The target is a YokE-like PH domain-containing protein from Mycoplasma, or possibly one domain of it. Its site pairs a strand with a helix.

Target sequence: MKTKQQIINDLKTNLSDHIDLIDKKEFESLVKFFFDNEEIVELLVVGIENQAWLITLTNQRIFFVKKHNLYNNIIQQYGLEQLKDLRLSSLADQANLTFILNNDQTIRAEEISLNQAQSLAKKIARAHISWMSEINNKVIKPK

Starting nanobody: EVQLVESGGGVVQPGGSLRLSCVASRIIVEFSLMAWYRQTPGNQRDWLATISILGRTDYADSVKGRFTVSRDNAKNTVYLQMNSLRPEDTALYYCRDEDYGYWGQGTLVTVSS

Computed backbone of the complex, before any changes:
């Protein structure tokens, strides 16, 4: 299990190519509010409605992060239990991932390679199963 | 080219069980919305069940509680477990890739005493 400082150091390494997309200091501060057992599973830059967003997948949530101004980000977050379904489609060497939320709201992530989309989809599916199992055990068998 | 090959059909008595298989080639079942349909003579193909990337399953009311869709990603195979079979379940059963619309050739299930 990584410490929050190790997560921040991993972010610095992965965000070096994305420094213009998000406010680094605000995003690092977001990591400080992760739950005690929450870890980053994947980071991926995608297109949503023709704007660049950073997807951050954890073992508990998915974040969509976009730079708002020089010092702030727009952050949308969803618990993995709020994810109803996931669809993958491709055209040539580009792929789309469509997130379907429990309220039937959709978020379509575009401008990703097929390999990136498959890798992310697999990681989401694994995290989702594990998280749903953890939540159900706490509710059904509290001891 | 994409191929979906169903198998496991046969003749079974009412109340019996069968498991159908759909082996896919040139698509990856793990990343596809996969479905089962059935067709009786002279009728349209009726949707029965789907399984998604997240493993979410959905069922038609007529088979809910009796049929279970599942998959084995390592074998690139989708299954339909059919329990408590009834004469009205007699049909040609198809698997389908819902993302691109590919159909298998079907496997025949006959429920008869």

Numbering is sequential along each chain. The target's strand spans K84 to S90, just after L83, and the helical part of the site spans Q118 to I129. All structures and outcomes here are computed, with nothing measured. Substitutions are always in the nanobody, and the parent sequence is the best design so far.

## Variant 1

Problem: What happens with I53F in CDR2 plus D99N and Y100G in CDR3?

Solution: The variant is predicted to bind far worse, with no reliable placement. In the parent sequence, I53 rests against target L86, R87 and L88, D99 forms a salt bridge with target R87, and Y100 hydrogen-bonds to target S90. Added bulk and lost polar interactions could both contribute.

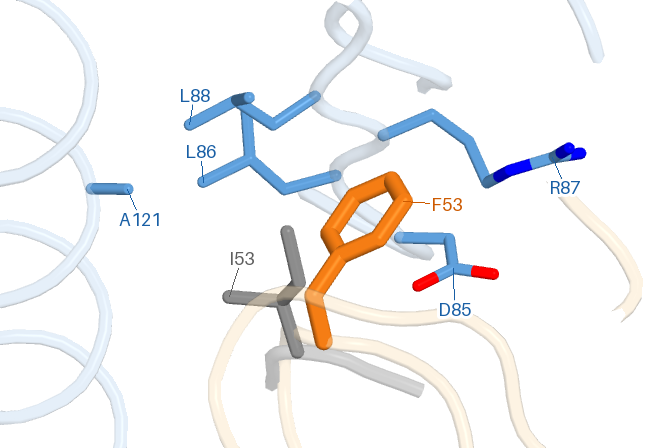
I53F near target L86, R87 and L88, with the old side chain gray, the new orange and target residues blue. These views use one predicted model apiece and draw its polar contacts as dashes; the text goes by what most predictions agree on, which may be fewer bonds.

## Variant 2

Problem: How do S52N and G55F in CDR2 fare alongside D99Q?

Solution: They are expected to enhance affinity and are carried forward. N52 keeps serine's hydrogen bond to target D85 and also reaches the backbone of target K84. F55 meets target I129, adding hydrophobic contact where glycine had nothing steady. Q99 trades the salt bridge for a hydrogen bond to the target's L88 backbone. Together these apparently outweigh the packing that L33 and I53 lose against target R87 and L88, respectively.

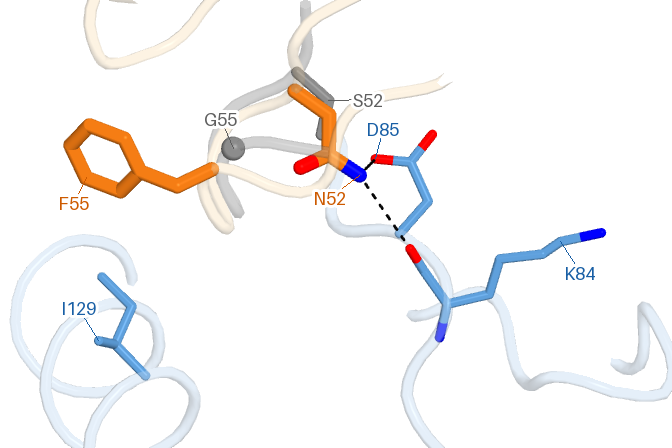
S52N and G55F with target K84, D85 and I129.

## Variant 3

Problem: What follows from E30S and F31L in CDR1, together with I53K?

Solution: This variant greatly underperforms in silico, and its position is uncertain. The parent's F31 lies against target L88, Q118 and A121, a patch leucine may cover less fully. K53 would also bring a positive charge near target R87.

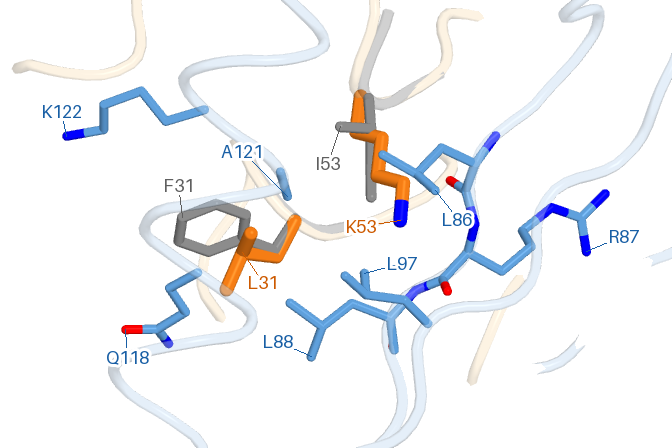
F31L and I53K with target R87, L88 and A121.

## Variant 4

Problem: What do L33I, I53N and R56E do?

Solution: They are predicted to destabilize the complex severely, leaving no convincing arrangement. L33 only grazes target R87, but I53 packs against target L86 and R87, where polar asparagine may fit poorly. R56E also replaces a side chain that contacts target K84 and hydrogen-bonds to target N102.

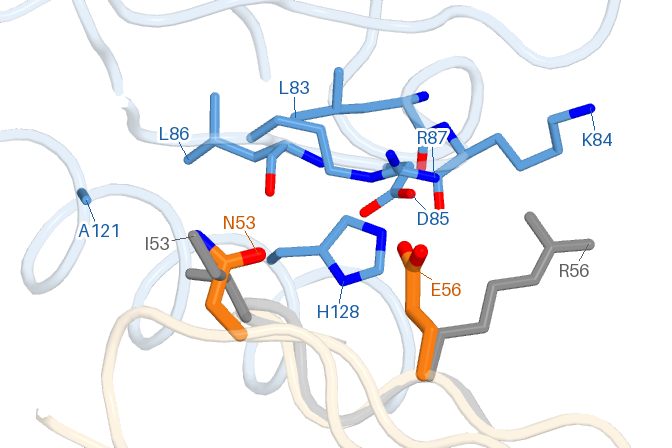
I53N and R56E with target K84, L86 and R87.

## Variant 5

Problem: How does a variant with L33T, L54I and R56N compare?

Solution: It is predicted to bind better and becomes the parent sequence. T33 is marginal, as leucine was, and I54 retains contact with target L83, D85, L86, A125 and H128. N56 exchanges arginine's contacts for hydrogen bonds to the backbone of target L83 and K84. A short amide plausibly suits this exposed backbone, though its effect is not isolated.

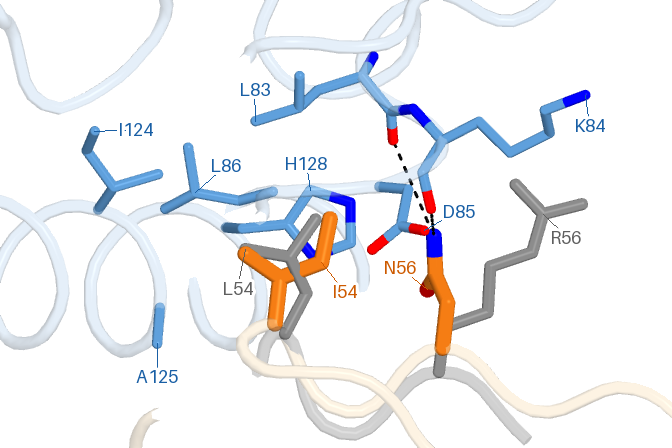
L54I and R56N with target L83, K84 and H128.

## Variant 6

Problem: What is the effect of E30K, I54L and N56G?

Solution: Expected affinity falls sharply, and no dependable pose emerges. Leucine served at position 54 earlier, so suspicion falls on the other substitutions. G56 lacks the amide that bonds to the target backbone, and K30 puts a like charge where glutamate touched target K122.

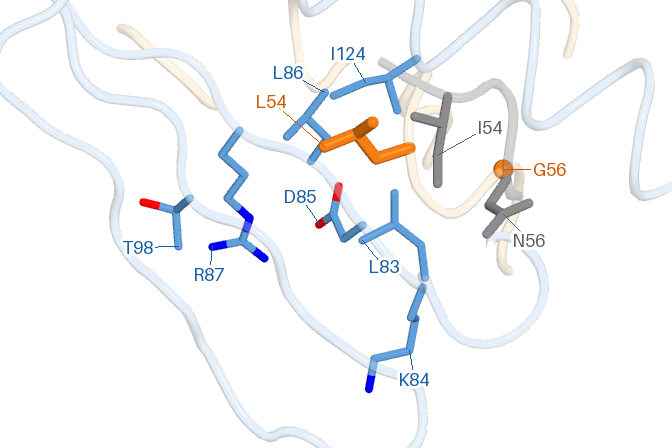
I54L and N56G with target L83, K84 and L86.

## Variant 7

Problem: What if CDR2 takes N52W, I53W and I54S?

Solution: Predicted binding is far worse, and the new contacts are uncertain. The tryptophans may crowd the target strand, while serine offers little to replace I54's hydrophobic packing between strand and helix.

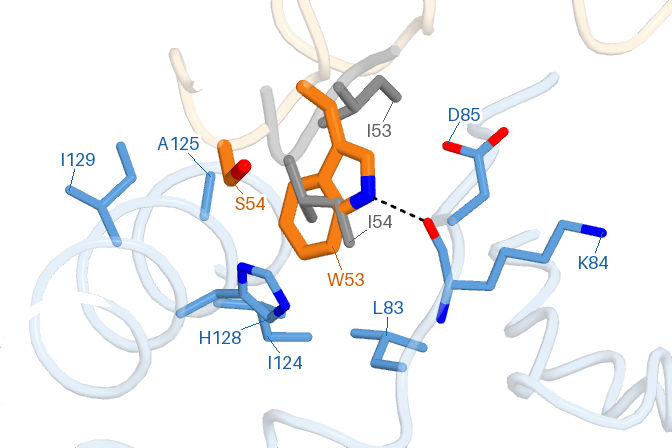
I53W and I54S with target D85, A125 and H128.

## Variant 8

Problem: How do the aromatic substitutions F31W, I53F and Y100F perform?

Solution: They fall far behind in silico, without a trustworthy placement. Y100 has no lasting target contact in this parent sequence, so enlarging the already packed F31 and I53 seems the likelier cause.

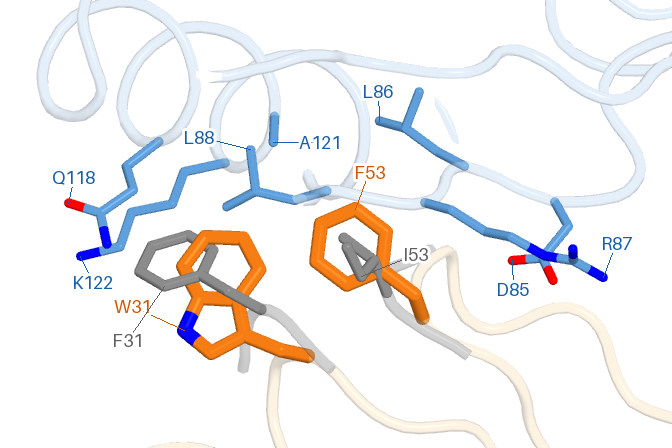
F31W and I53F with target L86, L88 and A121.

## Variant 9

Problem: Where do E30L, F31S and I53M lead?

Solution: The modelled complex is strongly destabilized and its geometry unclear. Serine removes the ring lying against target L88, Q118, A121 and K122. Losing E30's charge or I53's branched shape may also matter.

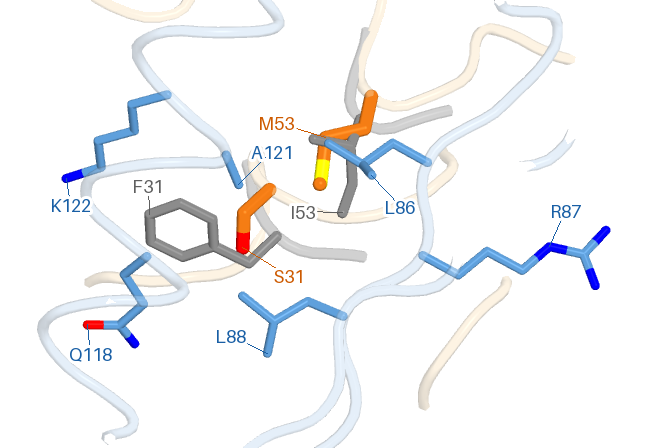
I53M and F31S with target R87, L88 and Q118.

## Variant 10

Problem: What comes of pairing E30R with F55L?

Solution: The pair is expected to reduce affinity greatly. R30 still touches target K122, but now brings a like charge close to it. L55 only brushes target I129, where phenylalanine packed, and Q99 loses its hydrogen bond to the target's L88 backbone. Repulsion and reduced packing may each play a part.

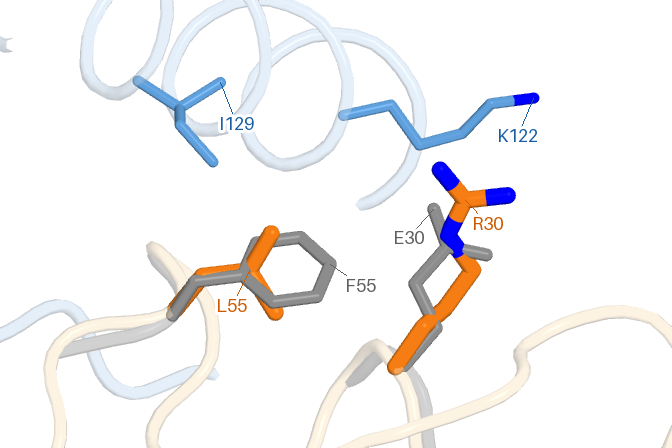
E30R and F55L with target K122 and I129.

## Variant 11

Problem: How does the design respond to T33A, N52P and I54V?

Solution: It is predicted to bind much worse and cannot be placed with confidence. Proline cannot reproduce N52's hydrogen bonds to target K84 and D85, and may reshape CDR2. Valine offers less packing surface than I54, whereas T33 has little contact to lose.

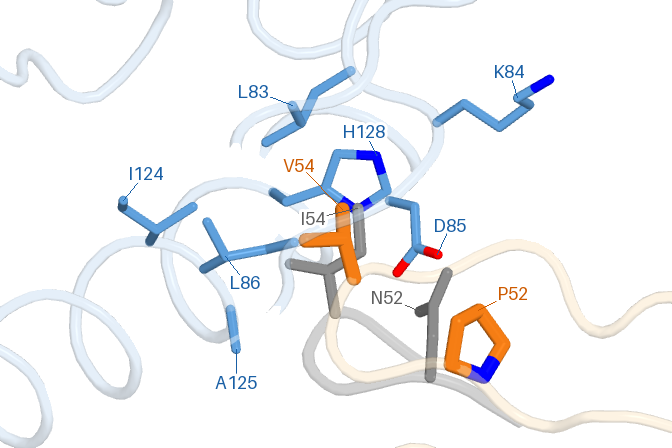
I54V and N52P with target K84, D85 and L86.

## Variant 12

Problem: What results from F31P, T33R and N56D?

Solution: The variant underperforms badly in silico, with no settled pose. Proline removes F31's aromatic surface, and arginine adds bulk near the target strand. Unlike N56, aspartate has no side-chain donor to offer the target's backbone carbonyls. Any of these could be responsible.

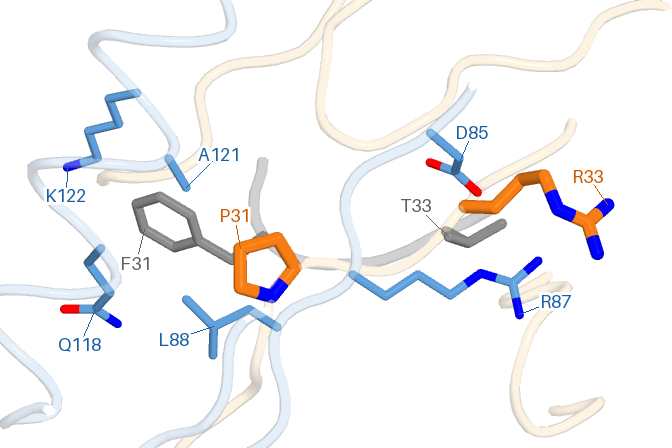
F31P and T33R with target D85, R87 and L88.

## Variant 13

Problem: How do F31M and I54Y affect the complex?

Solution: They are predicted to destabilize it greatly, leaving the interface undefined. Flexible methionine may be a poor substitute for F31's flat ring, and tyrosine may be too large for I54's place between target L86 and A125.

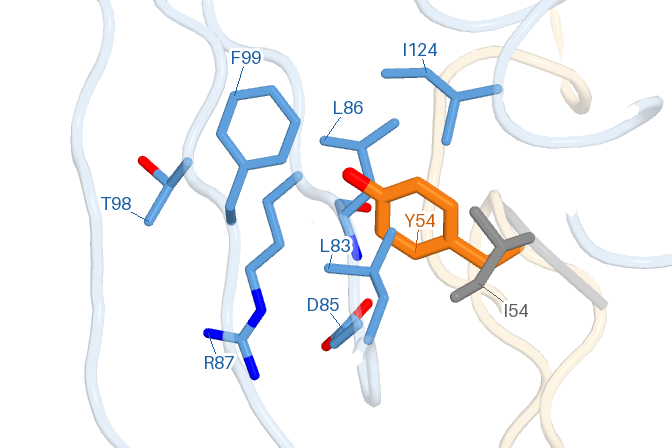
I54Y with target L83, D85 and L86.

## Variant 14

Problem: What about F31H with Y100R?

Solution: Computed binding is far worse, with no credible placement. Since Y100 makes no steady target contact, a smaller, more polar ring at position 31 is the more direct explanation, although arginine's added charge cannot be excluded.

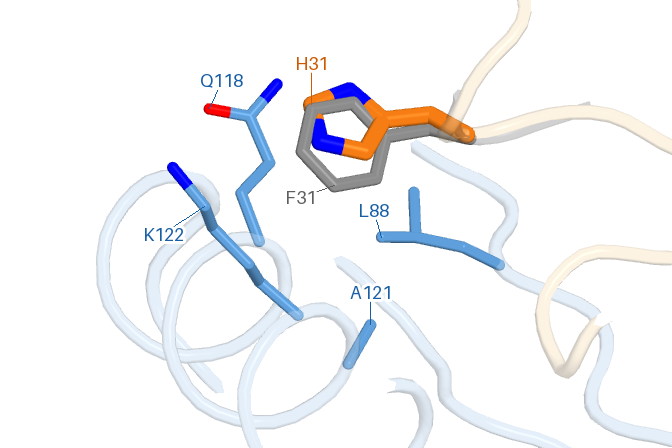
F31H with target L88, Q118, A121 and K122.

## Variant 15

Problem: What changes with I28D in CDR1 and G101D in CDR3?

Solution: This variant outperforms the parent sequence in silico, and both substitutions are kept. I28 only skims target Q118, and neither G101 nor either aspartate holds a steady contact, so the contacts do not explain the gain.

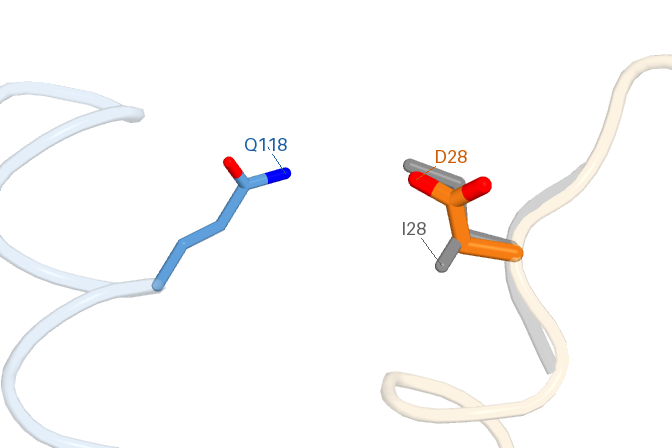
I28D with target Q118.

## What this target wants

The best design is variant 15, predicted to bind far better than the start, with a confidently modelled interface. It carries I28D, L33T, S52N, L54I, G55F, R56N, D99Q and G101D.

Final sequence: EVQLVESGGGVVQPGGSLRLSCVASRIDVEFSTMAWYRQTPGNQRDWLATINIIFNTDYADSVKGRFTVSRDNAKNTVYLQMNSLRPEDTALYYCRDEQYDYWGQGTLVTVSS

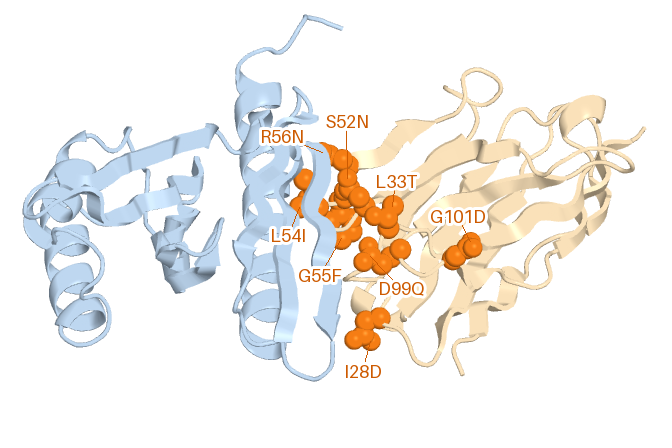
The final complex, with the target pale blue, the binder pale orange and side chains that differ from the start as orange spheres.

The predictions favor a hydrophobic center of closely fitted side chains. In the binder, this means F31 between target L88 and the helix, I53 against target L86 and R87, isoleucine or leucine at 54 bridging strand and helix, and F55 over target A125 and I129. Around it they favor neutral amides that hydrogen-bond to the target backbone: N52 to K84, N56 to L83 and K84, and Q99 to L88. Binder N52 also bonds to target D85, and acidic E30 suits target K122.

Because the substitutions come in groups, individual preferences remain inferences. The predictions argue against positive charge at binder position 30, replacing F31 or I53, very small or bulky residues at 54, shrinking F55, and removing the amides at 52 and 56.